# Nanobody variants against a Haloarcula DUF7344 domain-containing protein

The surface covered by the nanobody was a largely helical patch of a DUF7344 domain-containing protein from Haloarcula, together with an adjoining loop. It mixed acidic side chains with aromatic and small nonpolar residues. None of these binders was made or assayed, and all structures and binding effects are predictions.

Target sequence: MDQHEQPAETSGLPSERLDTLLRALAAEPRRIIYIYLAEHDSATVTELTDVVVGWVKARGRDADACNWDDTRTALHHRHLPVLDDAGIVTYDADQQTATLASLPPSTIEILATITDLDRAEADHEH

Starting nanobody sequence: EVQLVESGGGLVQPGGSLRLSCAASGFTIGDNPNSWVRQAPGKGLEWIGRIEDDGDISYNPSLKSLVTISRDNSKNTLYLQMNSLRAEDTATYYCATPIPNDGGSSSMYWGQGTTVTVSS

The two are predicted to dock like this:
Amino acid sequence: MDQHEQPAETSGLPSERLDTLLRALAAEPRRIIYIYLAEHDSATVTELTDVVVGWVKARGRDADACNWDDTRTALHHRHLPVLDDAGIVTYDADQQTATLASLPPSTIEILATITDLDRAEADHEH
Amino acid sequence: EVQLVESGGGLVQPGGSLRLSCAASGFTIGDNPNSWVRQAPGKGLEWIGRIEDDGDISYNPSLKSLVTISRDNSKNTLYLQMNSLRAEDTATYYCATPIPNDGGSSSMYWGQGTTVTVSS
């Protein structure tokens, strides 16, 4: 057992946990989902699809070309399961509802840091 | 051509009410689900609600007591009624509609937005 007299967690986040969080947020739709759920706690796949597609509009890109059904399919079959596997959300595939997971404060700080650029990106482009 | 045009925004005092309109052209608004979203300055998008093609309506729980979505198919127009407005309701308001294309997929269409400013 590698737990001596002090827990290893108090010395920092393990690199495997950091890699897991970085991989989970390596795609823009997953970062958008996290940012949204951090503020709203829960949302249906339909609501998240509107939000993800609308993120393109907020950045001045042509949202009319975004494929709503392809986005919904990707959220349901790929993005939400990936976030669930990483422990960032709880995804109920039967109800098609995602809820922000109960996260340790150190994990919340890392996720907020990773997504800061996305929140500031509109400002950065001007 | 498919277009959505929001209107009815403007300056209102706190406690006031406002009805926004979203006029659709190039498609039948009642054949598709329709959503309202808003974006406050410097903030991300906030989903307000959605009306389905069958008329079923869903709202963001935090806004449900303040807003009402309706649709008038004879005018091809979606509406958002907002009441008891507060400074935090200052935002650009957008309507959006997924419209089926060939092959069963849907493309999302957005209006240009209408700005509501609630000034105390």
């Amino acid at each position: 057992m590698d737990q001596h007299e002090q827990p290893a967690e108090t010395s920092g986040l393990p690199s495997e946990r950091l890699d897991t969080l970085l991989r989970a947020l390596a795609a823009e739709p997953r970062r958008i989902i996290y940012i949204y759920l951090a503020e709203h706690d829960s949302a249906t796949v339909t609501e998240l699809t509107d939000v993800v597609v609308g993120w393109v509009k907020a950045r001045g890109r042509d949202a009319d070309a975004c494929n709503w059904d392809d986005t919904r399919t990707a959220l349901h079959h790929r993005h939400l399961p990936v976030l669930d596997d990483a422990g960032i959300v709880t995804y109920d595939a039967d109800q098609q509802t995602a809820t922000l997971a109960s996260l340790p404060p150190s994990t919340i700080e890392i996720l907020a840091t990773i997504t800061d650029l996305d929140r500031a990106e509109a400002d950065h482009e001007h | 051509e498919v277009q959505l045009v929001e209107s009815g925004g403007g300056l209102v005092q706190p406690g006031g009410s406002l009805r926004l309109s979203c006029a659709a052209s190039g498609f039948t608004i009642g054949d598709n689900p329709n959503s309202w979203v808003r974006q406050a300055p410097g903030k991300g998008l906030e989903w307000i609600g959605r009306i389905e093609d069958d008329g079923d309506i869903s709202y963001n729980p935090s806004l449900k007591s303040l807003v009402t979505i309706s649709r008038d198919n004879s005018k091809n127009t979606l509406y958002l009624q907002m009441n008891s407005l507060r400074a935090e309701d200052t935002a650009t308001y957008y309507c959006a509609t997924p419209i089926p294309n060939d092959g069963g997929s849907s493309s999302m269409y957005w209006g240009q937005g209408t700005t509501v400013t609630v000034s105390s």

Residues are numbered sequentially along each chain, without an antibody numbering scheme. Each mutation was made in the baseline, the best binder up to that point, and compared with it.

## CDR3 along the target loop

Modelling S107A suggested unchanged binding to the target. In CDR3, the binder's third hypervariable loop, S107 had only grazed target D64 and C66, and alanine made no lasting contact. The serine hydroxyl apparently contributed little, and the baseline was kept.

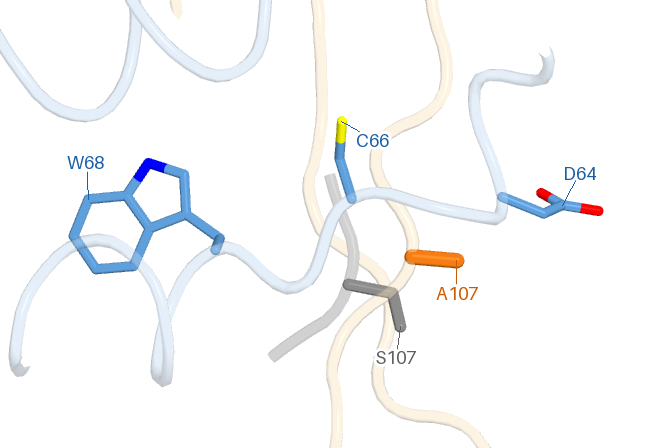
S107A near target D64, C66 and W68, with the old side chain in gray, the new one in orange and target residues in blue. Here and below, any dashes link polar atoms that lie close in one sampled model; the discussion ignores those that don't recur across predictions.

For S105Y, the predicted binding outcome against the baseline was a loss. This CDR3 serine had brushed target N67, D69 and D70, whereas the tyrosine variant could not be placed reliably. A bulky ring may fit poorly at this polar edge.

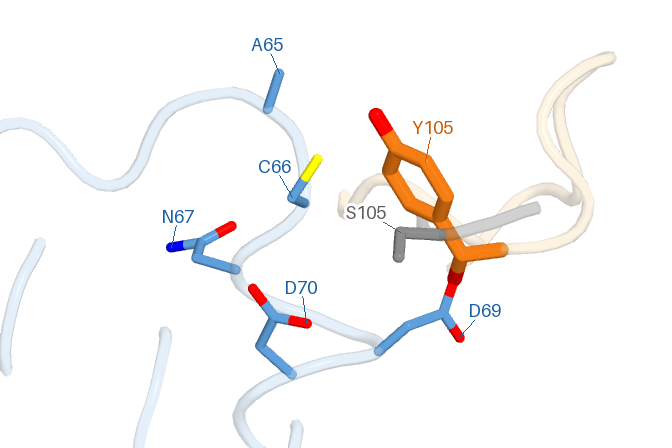
S105Y near target A65, C66, N67, D69 and D70.

When the binder was modified by M108G, its predicted affinity held steady. The CDR3 methionine had rested against target V53 and W68, while glycine only skimmed these residues, K57 and C66. Binder L45 gained contact with target W55, possibly offsetting the lost packing. Methionine was retained.

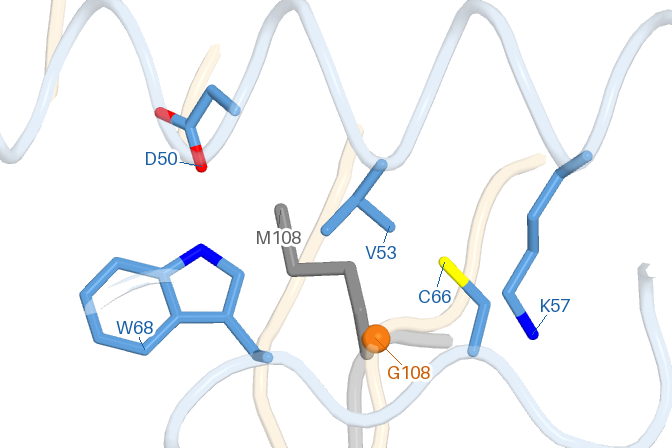
M108G near target D50, V53, K57, C66 and W68.

Introducing M108Y left the computed affinity about the same. Tyrosine preserved the packing against target V53 and W68 and both touched and hydrogen-bonded to target D50. The backbone of binder G42 also bonded to target D123. These additions brought no evident advantage, and the baseline stood.

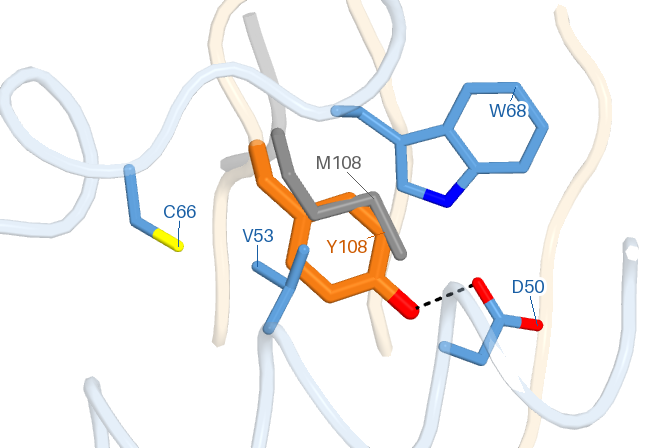
M108Y near target D50, V53, C66 and W68.

## The CDR2 contact and the loop-facing edge

The predicted affinity conferred by R50A trailed that of the baseline by a wide margin. Binder R50, in CDR2, had formed a salt bridge with target D50 and lain against target T46 and W68. Alanine has neither the charge nor the reach for this, and the variant had no dependable binding orientation.

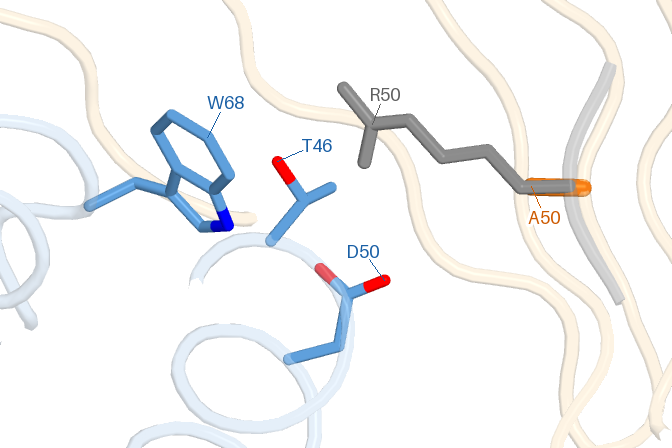
R50A, with the variant overlaid on the earlier design's pose, near target T46, D50 and W68.

Evaluating S107M suggested better binding in the model. Like serine, methionine lightly touched target D64 and C66, but it also reached N67. A longer, flexible side chain may settle more favorably along the loop, although the contacts changed little. This variant became the baseline.

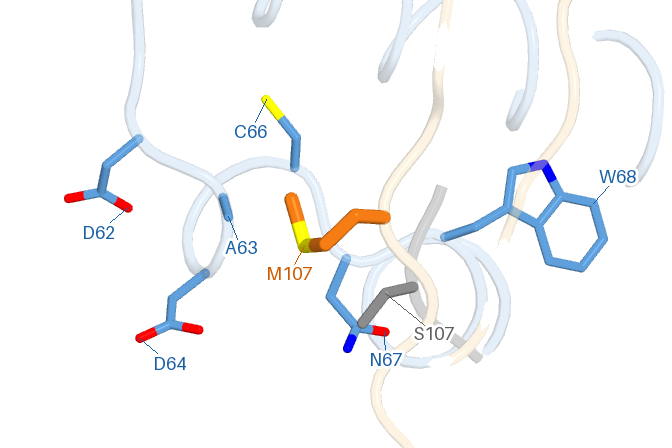
S107M near target D62, A63, D64, C66, N67 and W68.

The computed outcome for R50I, relative to the new baseline, was a large loss. Where arginine had bridged to target D50 and contacted T46 and W68, isoleucine yielded no well-defined complex. Nonpolar bulk apparently could not replace a long cation beside an acidic residue.

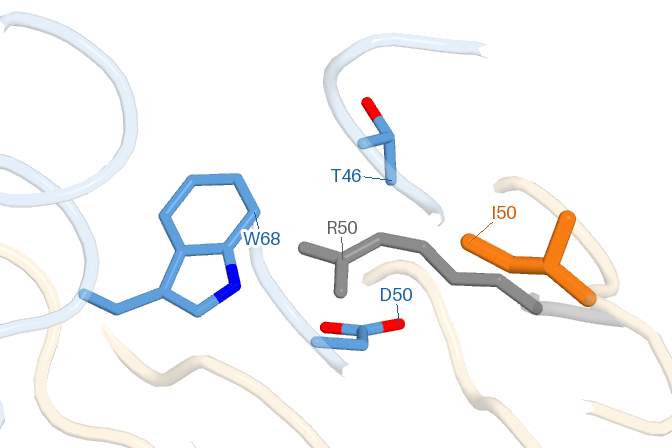
R50I near target T46, D50 and W68.

With the binder modified by M107Q, its expected affinity fell. The light contacts with target D64, C66 and N67 did not persist, although binder S106 gained a backbone hydrogen bond to target N67. Glutamine is about as long as methionine, so nonpolar character probably mattered, and M107 stayed.

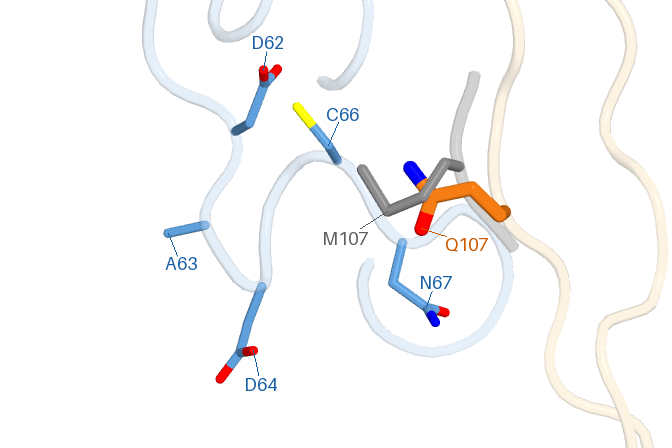
M107Q near target D62, A63, D64, C66 and N67.

Introducing R50F sharply lowered the predicted affinity. Phenylalanine might in principle stack against target W68, but it cannot reproduce arginine's salt bridge with target D50. The variant's position on the target was too uncertain for contacts to be assigned.

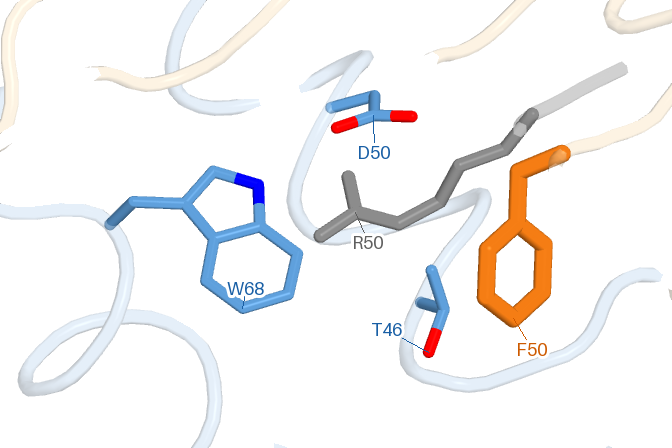
R50F near target T46, D50 and W68.

## CDR3 backbone pairing and neighboring side chains

The modelled affinity conferred by S106H exceeded that of the baseline. The CDR3 serine had paired its backbone with that of target W68 and hydrogen-bonded to target D69. Histidine kept both interactions and added packing and a backbone hydrogen bond to D69. Nearby, binder M107 settled against target N67, and binder M108 paired backbones with target C66. The larger polar side chain seemed to help seat the whole segment, and the mutation was carried forward.

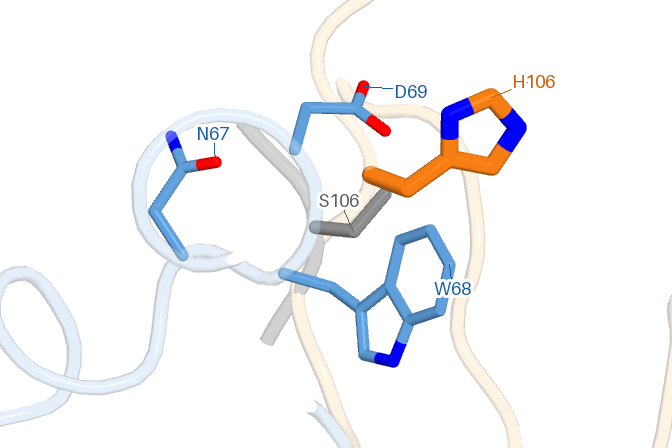
S106H near target N67, W68 and D69.

Modelling M108T suggested poorer binding. In this baseline, methionine lay against target D50 as well as V53 and W68. Threonine kept the V53 contact and the backbone bond to target C66 but lost D50 and W68, probably because its short, branched side chain could not span them.

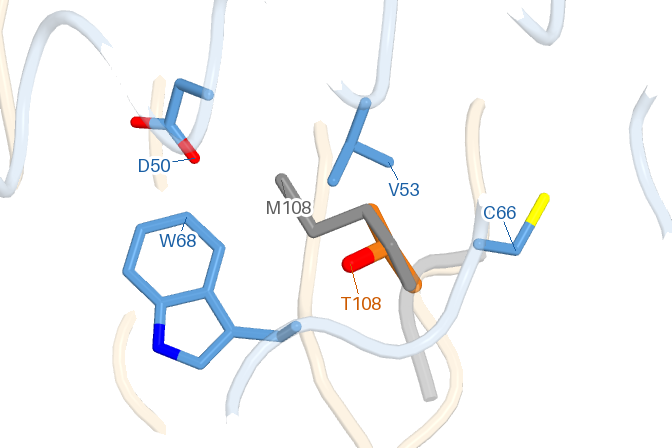
M108T near target D50, V53, C66 and W68.

For S105G, the predicted outcome against the baseline was a loss. Serine had grazed target N67 and D69, and glycine grazed only D69, while binder M107 gained packing against target C66. These small shifts did not explain the result, though glycine may have loosened CDR3.

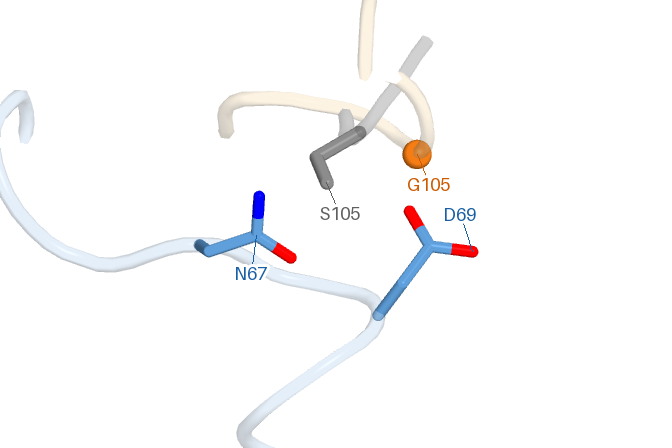
S105G near target N67 and D69.

## The surface around target D50 and W68

When the binder was altered by R50K, its computed affinity fell. Lysine kept the contact with target T46 but, despite its positive charge, lost the salt bridge to target D50. Together with the larger losses for uncharged replacements, this implied that both charge and arginine's longer, forked side chain mattered.

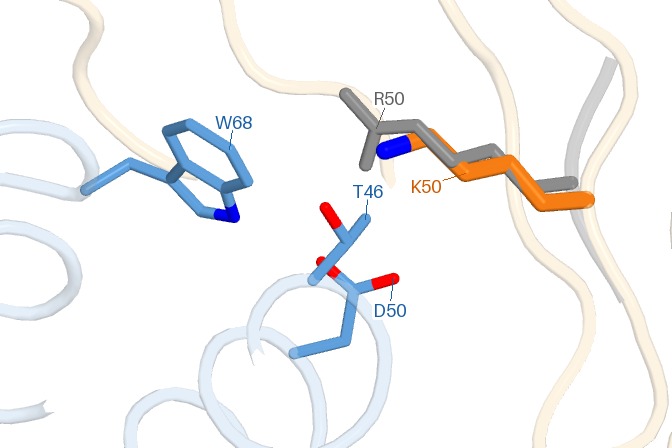
R50K near target T46, D50 and W68.

Introducing P98A raised the predicted affinity. Proline, near the base of CDR3, had leaned on target W68, whereas alanine had no persistent target contact. Binder M107 gained packing against target C66, but it had done so with S105G too, so the contacts alone did not account for the gain. Removing proline's backbone constraint may have let CDR3 fit better. This variant became the baseline.

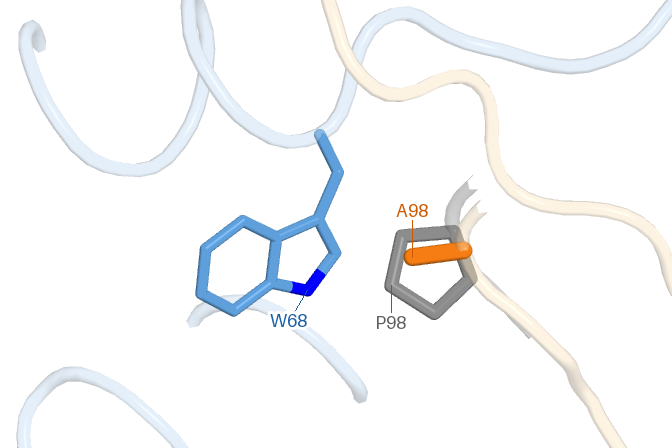
P98A near target W68.

The expected affinity conferred by M108L trailed that of the baseline. Leucine retained methionine's contacts with target V53 and W68 and the backbone bond to target C66, but like threonine it lost target D50. An unbranched chain may fit best once the backbones are paired, an arrangement absent from the baseline in which glycine and tyrosine were tolerated.

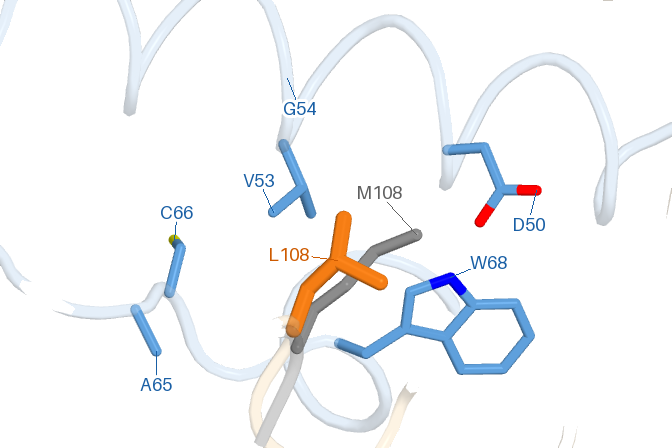
M108L near target D50, V53, G54, A65, C66 and W68.

## CDR3 beside charged target residues

Modelling H106K suggested essentially unchanged binding. Lysine preserved the backbone pairing with target W68 and extended it to D69, lay against both, and formed a salt bridge with D69. A sizable hydrogen-bond donor thus seemed sufficient, with no evident benefit from a full charge. Histidine was retained.

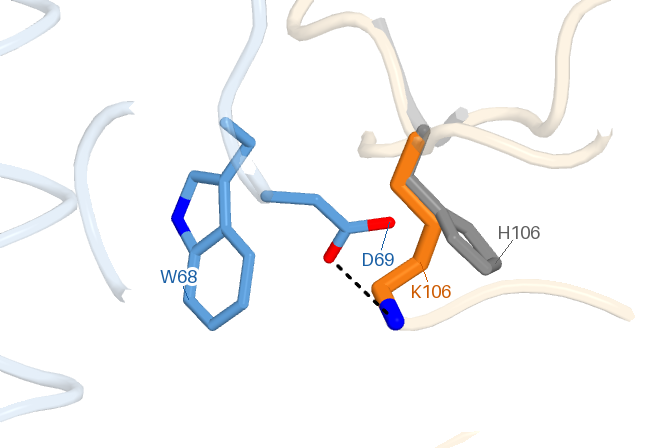
H106K near target W68 and D69.

The predicted outcome for Y109D, compared with the baseline, was a large loss. The CDR3 tyrosine had covered target A65, whereas aspartate made only glancing contact with target K57. New packing between binder S105 and target D69 did not compensate. Losing the ring and placing a negative charge near an acidic surface may both have contributed.

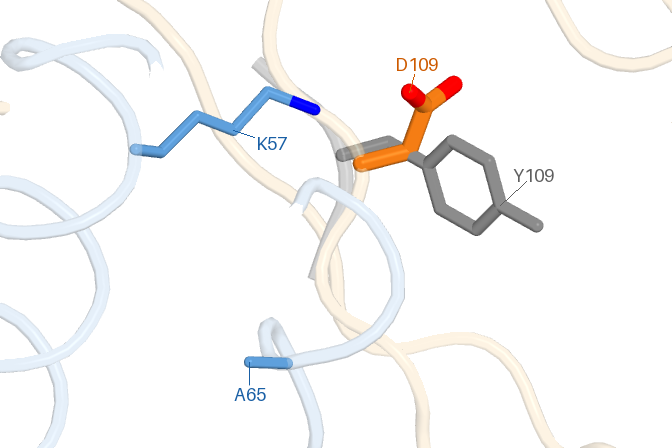
Y109D near target K57 and A65.

## The interface as a whole

The best design combined P98A, S106H and S107M and was predicted to bind far better than the starting nanobody. Its interface was modelled with moderate confidence.

Final nanobody sequence: EVQLVESGGGLVQPGGSLRLSCAASGFTIGDNPNSWVRQAPGKGLEWIGRIEDDGDISYNPSLKSLVTISRDNSKNTLYLQMNSLRAEDTATYYCATAIPNDGGSHMMYWGQGTTVTVSS

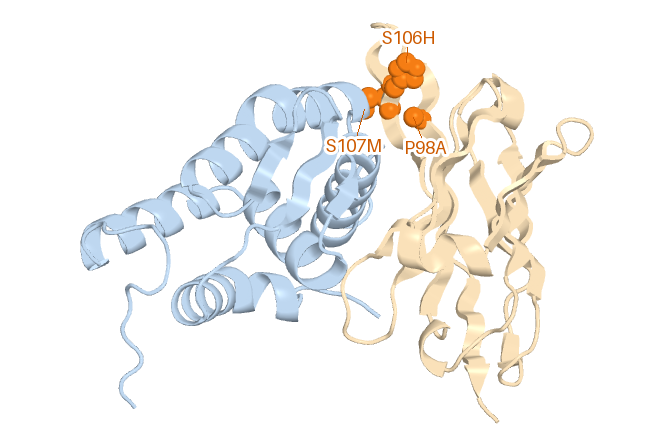
The final complex, with the target in pale blue, the binder in pale orange and the side chains changed by P98A, S106H and S107M as orange spheres.

The predictions favored a binder anchored on target D50 by arginine at position 50, with supporting hydrogen bonds from binder S35 and W47. Framework residues L45, E46, W47 and W110 covered the helical surface, although their contributions were not probed by mutation.

In CDR3, the predictions favored backbone pairing with target C66 and W68, histidine or lysine at 106 to engage target D69, and methionine at 107 along target A65 to N67. They also favored methionine at 108 across target D50, V53 and W68, tyrosine at 109 against target A65, serine at 105, and alanine over proline at 98. They weighed against every tested replacement of binder R50, aspartate at 109, glutamine in place of M107, tyrosine or glycine at 105 and, once the backbone was paired with target C66, threonine or leucine at 108.